# Reshaping a minibinder against the copper chaperone PCu(A)C

The binder covers a patch of strands and loops on PCu(A)C from Snodgrassella, where methionines and other nonpolar side chains mix with serines, glycines and basic residues. All structures and binding effects here come from computation, with nothing measured.

Target sequence: MKKLLFTALLASYASLLMAKGIEANNAWVRFSVPGMSSSGVFMDLDNQSGRDDILLSASTPVAMSAEVHETVETDGVMKMRSLSKGLPLPAGKVTHLQPGKMHIMLMGLKKPLAKDTTIPVRLTFRHARPLVLNVPVAIGPASADISQTENSHHMHH

Starting binder, 88 residues: EEEEEEEEEEFIEKFKILWKAIQKYASKNRELLKKMQIAYMGFPPGPGEGPSEEFKRLMEAFMDVLKEHEEIRRKVMKEFKEELKKRQ

Predicted starting complex, target first:
Amino acid sequence: MKKLLFTALLASYASLLMAKGIEANNAWVRFSVPGMSSSGVFMDLDNQSGRDDILLSASTPVAMSAEVHETVETDGVMKMRSLSKGLPLPAGKVTHLQPGKMHIMLMGLKKPLAKDTTIPVRLTFRHARPLVLNVPVAIGPASADISQTENSHHMHH
Amino acid sequence: EEEEEEEEEEFIEKFKILWKAIQKYASKNRELLKKMQIAYMGFPPGPGEGPSEEFKRLMEAFMDVLKEHEEIRRKVMKEFKEELKKRQ
């Protein structure tokens, strides 16, 4: 009996040590049409881990590559730059990947991204466990709110 | 809900027409097509905006990119407007 109670206590303690991480909320990917080779993934990254982190990379089977890009406007001209060292995710903050600010650029799309479908996206961090998301394809953030699944939080454990 | 879905379908249909015209007339200019895709990624819909307002902002972003490519802009807009008329 004491060994079973001790084992159960250790398992519970280990679960608590791994309970907090990074959550991805309100994820969506912009739909695409034939002839487009790229799209953008948007989300809110909520760092609940208590530790500063970095989004190092993203990947998806529907594209040849994915990169975190920042959008900068200069004199009415929008430019993108890759964040080659990753995207800082400050502890206790929500980092917004939104149109006109930052996004995950999908490059070399293997097929058009149809509205009301989903794509798998894997996120890799410096410290937190990786996330695998089922990301809905939408026109914009208002459309994506309807498509969000309630269980996306369970997948990043 | 039904109104937003109708607006979404209209956005998709108009975007297909617009992008097909862009590809037709800008296909030989890789830098321009790259700028057009950047504009597609970066147009900032406001909070609570629906598909119709998002398309308006997207069109503004595309026309801004094309402002220094007047021949392409004219051909794209002519074809876009002509294709829209066929769908009335």

The binder's first helix lies along target F31, V33, M36 and I139. Its second helix and the following loop meet target R30, S38, M80 and M105. Each round changes the running best, initially the starting binder.

## Round 1: Q37A/M41R

If Q37A/M41R is introduced, does predicted binding go down? No, it holds steady. In the second helix, A37 loses the glutamine's hydrogen bond to target S38. R41 gives up packing on target M80 but hydrogen-bonds to target R30, S38 and H103. Gains and losses may cancel, and the starting binder stays.

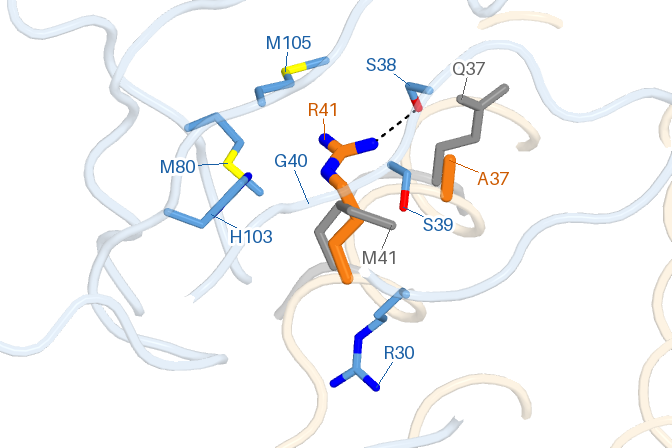
Q37A/M41R near target S38, M80 and H103, with old side chains gray, new ones orange and target residues blue. Throughout, dashed lines are the polar contacts of just the one model drawn; some don't hold up in repeat predictions, and the text doesn't count them.

## Round 2: Q37A/G42M

Is Q37A/G42M predicted to enhance affinity, reduce it or be neutral? Neutral. A37 again only grazes target S38. Binder M42 keeps the glycine's backbone hydrogen bond to target G100 and adds packing on target T71 and M80, without net benefit. Neither change is kept.

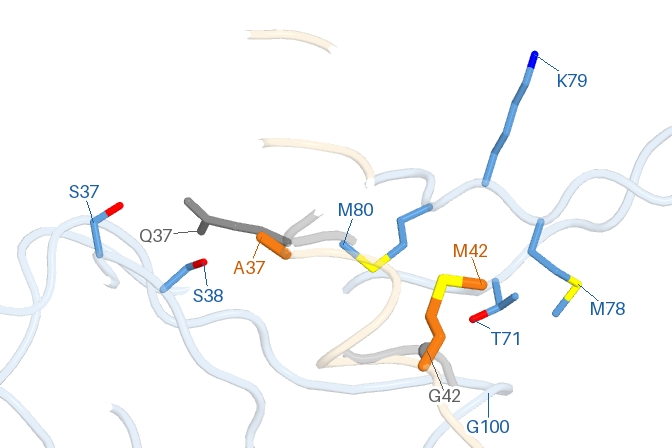
Q37A/G42M beside target S38, T71, M80 and G100.

## Round 3: F15P/F43E

How does F15P/F43E alter modelled recognition of the target? It worsens greatly, and the pair is discarded. Binder F15 rested on target F31, V33 and M36, and F43 on target R30. The variant cannot be placed reliably, so its contacts are unknown. Proline may disrupt the first helix, though losing the loop's aromatic ring could also contribute.

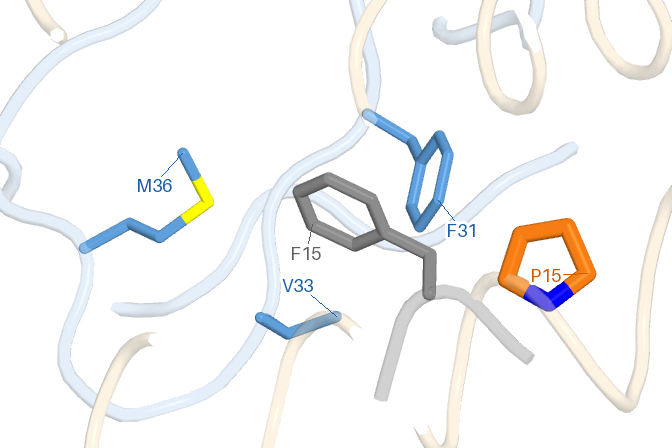
F15P laid onto the earlier pose, by target F31, V33 and M36.

## Round 4: E8R/M41L

Does E8R/M41L impair predicted binding? No, it is left intact. In the first helix, R8 loses the salt bridge to target K115, but neighbouring binder E9 forms one, perhaps compensating. L41 still packs on target S39 and M80, though no longer on M105. The starting binder remains.

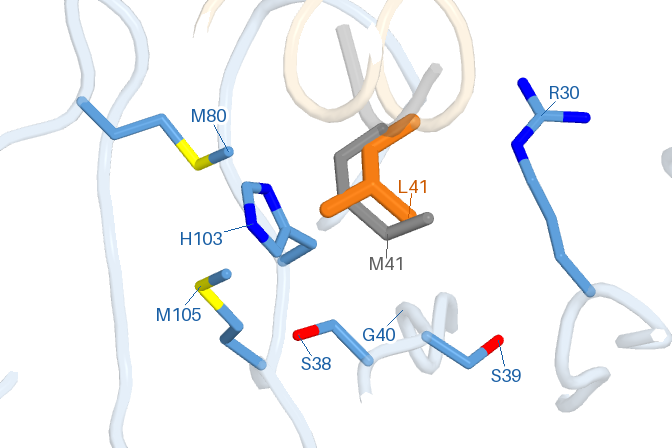
M41L among target S39, M80 and M105.

## Round 5: F15M/Q37E

With F15M/Q37E, does predicted binding fall? No, it rises, making this the running best. Flexible M15 covers the same nonpolar target residues as the phenylalanine. Where Q37 bonded only to target S38, E37 hydrogen-bonds to the backbone and side chains of both S37 and S38. A carboxylate suits such a cluster of donors and plausibly explains the gain, although the changes are not tested separately.

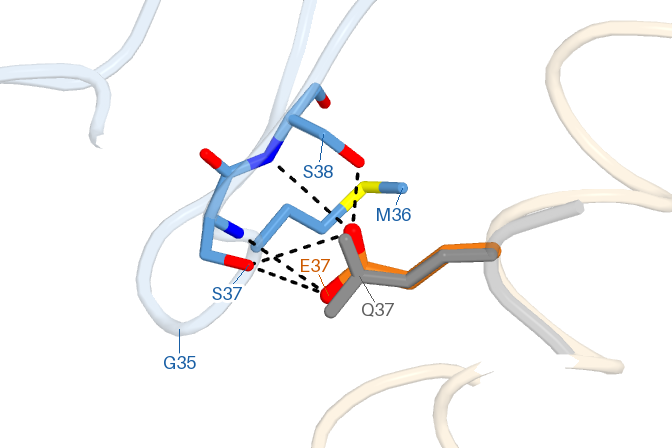
Q37E beside target M36, S37 and S38.

## Round 6: E8Q/E54Y

Is E8Q/E54Y expected to be affinity-enhancing, affinity-reducing or neutral? Affinity-reducing, so it is dropped. Uncharged Q8 keeps a hydrogen bond to target K115, while binder E5 takes over the salt bridge. In the third helix, Y54 turns glancing contacts into a hydrogen bond to target R30 and packing on I139. However, binder M15 leaves target V33 and M36, which may outweigh those additions.

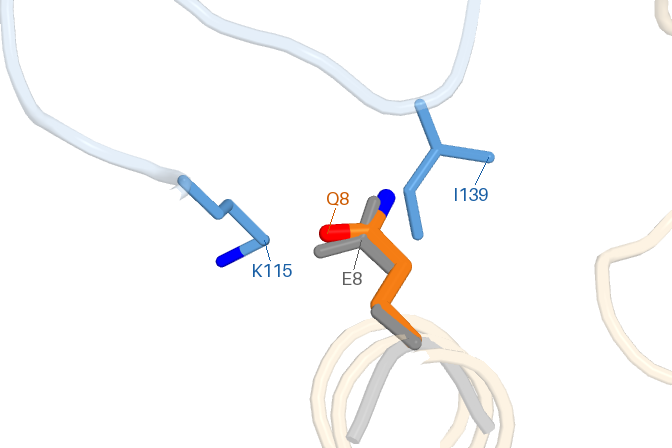
E8Q next to target K115 and I139.

## Round 7: E37K/F43D

What does E37K/F43D do to modelled recognition? It becomes much worse. Lysine cannot accept hydrogen bonds as the carboxylate did, and K37 retains only a link to target S37. In the binder's loop, D43 loses both the packing and the backbone bond to target R30. Both losses may matter, and the running best stands.

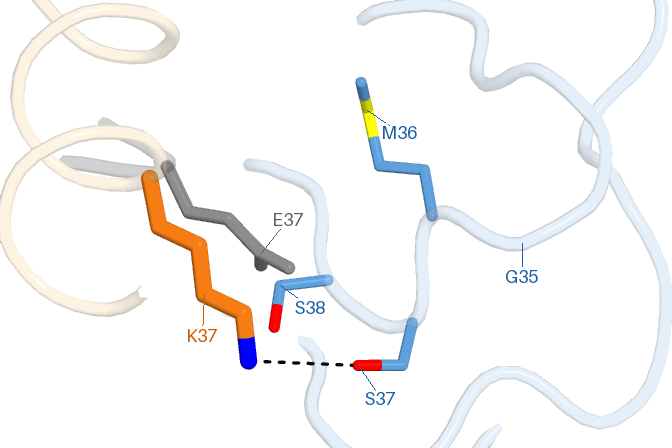
E37K facing target S37 and S38.

## Round 8: E8K/F11W

Does E8K/F11W impair computed binding? Yes, and it is set aside. K8 loses contact with the like-charged target K115, which pairs with binder E5 instead. W11 still packs on target F31 and I139, but binder M15 loses target F31 and M36. Since round 4 tolerates a positive charge at position 8, the larger ring may be unsettling the helix's packing.

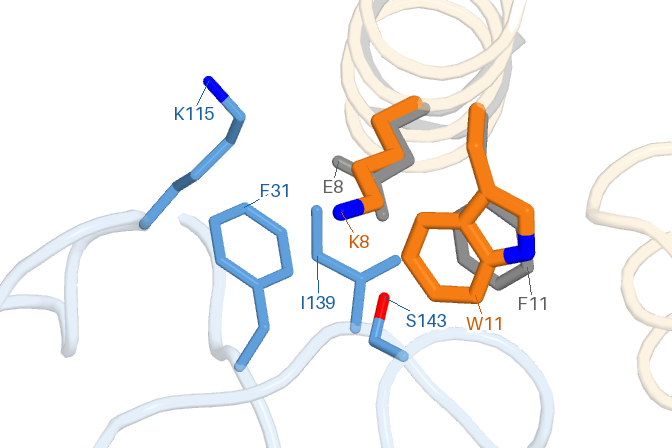
E8K/F11W near target F31, K115 and I139, with the old binder laid onto the new pose.

## Round 9: Q23E/A61K

If Q23E/A61K goes in, does predicted binding decline? No, it stays about level. In the first helix, E23 still touches target G35 but loses the glutamine's hydrogen bond to its backbone. K61 reaches from the third helix to target M78, where alanine had no lasting contact. The pair is not kept.

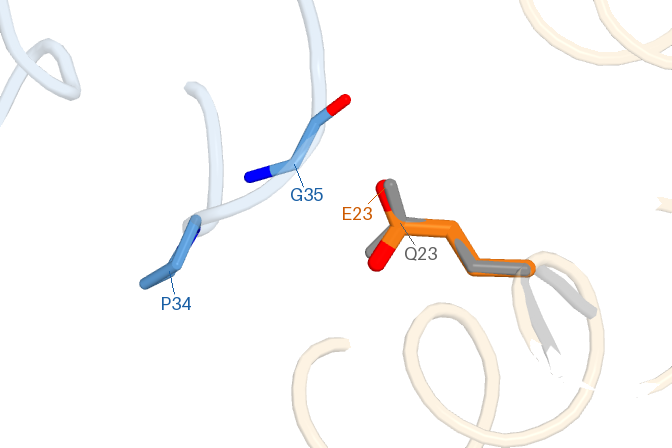
Q23E by target P34 and G35, with the old binder laid onto the new pose.

## Round 10: I38L/G42N

Does I38L/G42N class as enhancing, reducing or neutral for predicted affinity? Neutral. L38 packs on target M80 as its isomer did. N42 hydrogen-bonds to target T71 and the G100 backbone, while binder F43 loses its backbone bond to target R30. This looks like an even exchange, and the running best stays.

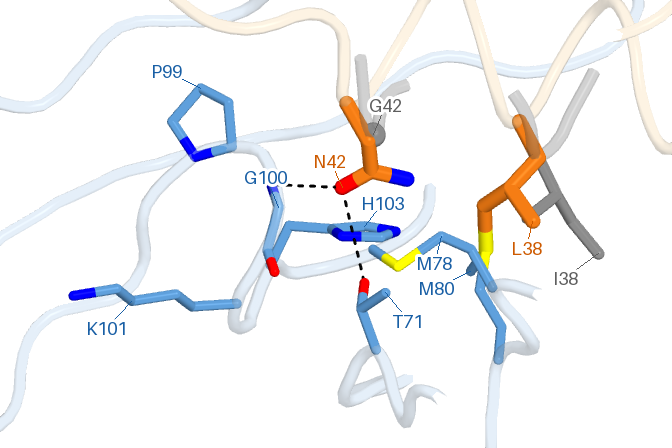
I38L/G42N near target T71, M80 and G100.

## Round 11: M41V/P44K

How does M41V/P44K affect modelled recognition? It improves, giving a new running best. V41 keeps the methionine's packing on target S38, S39, M80 and M105 and adds H103, though it loses G40 and the backbone bond to R30. In the binder's loop, K44 touches target P99, where proline had no steady partner. Compact valine may fit this strand surface better, or removing proline may relax the loop.

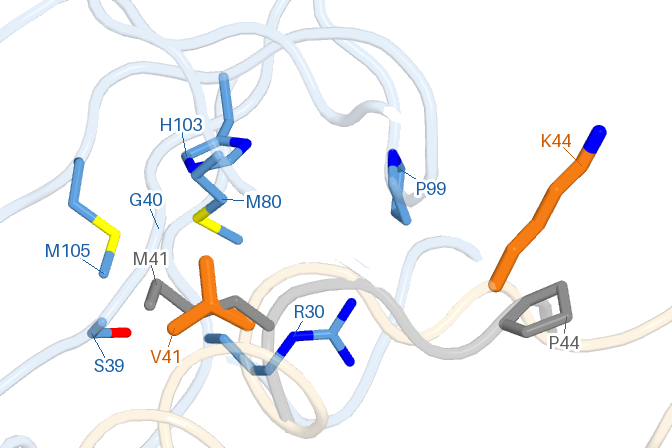
M41V/P44K by target M80, P99, H103 and M105.

## Round 12: E37K/F43W

Does E37K/F43W harm predicted binding? Yes, and it is not adopted. K37 again reduces the serine network to a link with target S37. W43 keeps the backbone bond to target R30 and adds packing there. The smaller setback than in round 7 suggests that an aromatic residue suits position 43 better than aspartate, although the parent designs differ.

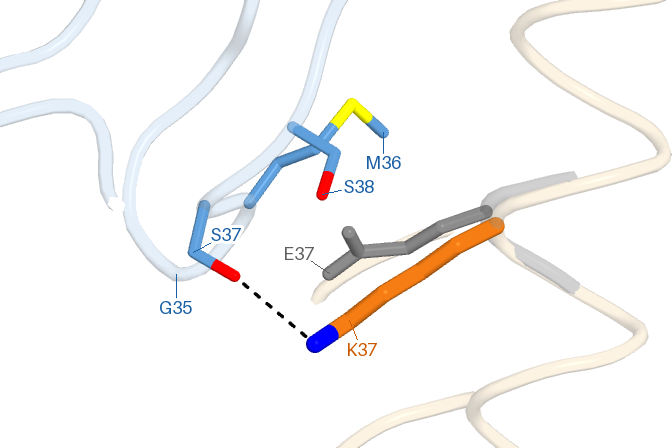
E37K at the target stretch from G35 to S38.

## Round 13: I12L/V41Y

With I12L/V41Y, does predicted binding go down? Yes, it drops steeply, and the pair is rejected. In the first helix, L12 keeps target F31 and K115 but loses I139. Y41 touches all of valine's partners plus target R30, so the contacts hardly explain so large a fall. A rigid ring might crowd a site that accommodates flexible arginine.

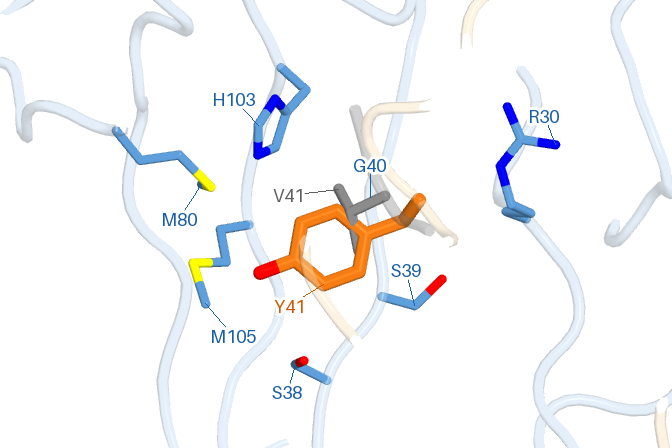
V41Y among target R30, M80, H103 and M105.

## Round 14: F11L/E37K

Is F11L/E37K computed to raise affinity, lower it or leave it alone? It lowers affinity, and the running best holds. L11 meets target F31 and I139 as phenylalanine did, while K37 once more loses target S38. Every pairing with E37K has done worse, which implicates the lost glutamate.

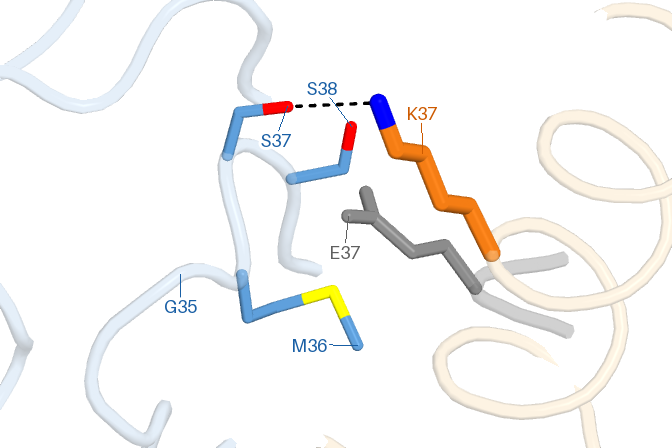
E37K alongside target S37 and S38.

## Round 15: Q23L/L33V

How does Q23L/L33V alter predicted recognition? It improves, and both changes carry forward. L23 packs on target G35 without the glutamine's hydrogen bond, while binder position 33, in the second helix, has no steady contact before or after. Elsewhere, binder V41 and F43 gain contacts with target R30. A subtle repositioning may help, but the local contacts do not explain the gain.

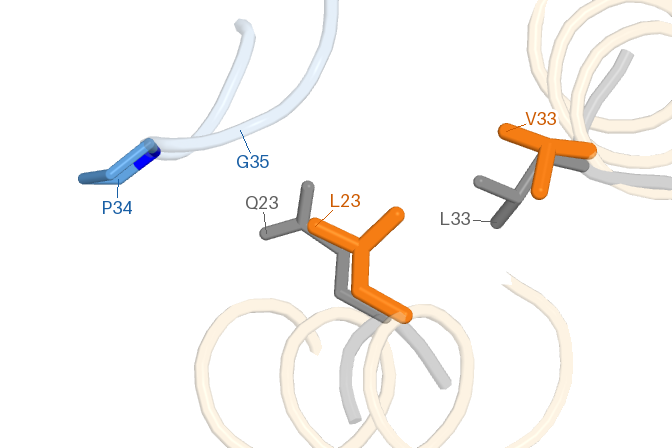
Q23L/L33V, with target P34 and G35 drawn.

## Round 16: K16H/E37P

Does K16H/E37P impair modelled binding? Yes, severely, so it is discarded. Binder K16 lay against target V33 and E37 held the target's serine pair, but no dependable pose emerges for the variant. Proline removes the carboxylate and could distort the second helix, while histidine's share is unknown.

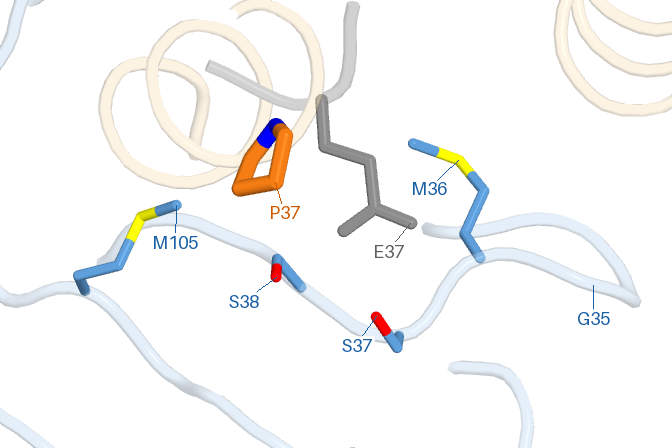
E37P laid onto the earlier pose, near target S37 and S38.

## The final design and what the target favors

The best design overall comes from round 15 and carries F15M/Q23L/L33V/Q37E/M41V/P44K. It is predicted to bind far better than the start, with a confidently modelled interface.

Final sequence: EEEEEEEEEEFIEKMKILWKAILKYASKNRELVKKMEIAYVGFKPGPGEGPSEEFKRLMEAFMDVLKEHEEIRRKVMKEFKEELKKRQ

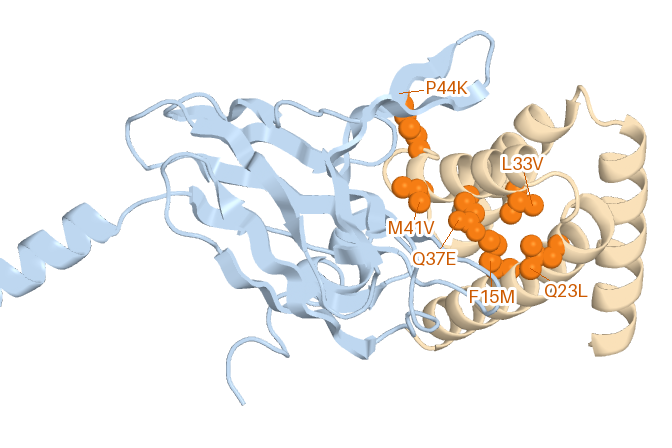
The final complex, with the target pale blue, the binder pale orange and changed side chains as orange spheres.

The predictions favor a nonpolar first-helix face, with binder F11, I12, M15 and W19 covering target F31, V33, M36 and I139, and L23 resting on target G35. An acidic residue near target K115 recurs, though position 8 need not supply it.

On the second helix, they favor glutamate at 37 for target S37 and S38, with aliphatic side chains at 38 and 41 against target M80. Valine at 41 belongs to an improving pair, while position 42 tolerates larger residues. Binder Y40 and an aromatic residue at 43 pack on target R30.

The predictions argue most consistently against lysine at 37. They also caution against proline at 15 or 37, tyrosine at 41, an acid at 43 and tryptophan at 11, although each is tested only alongside another change.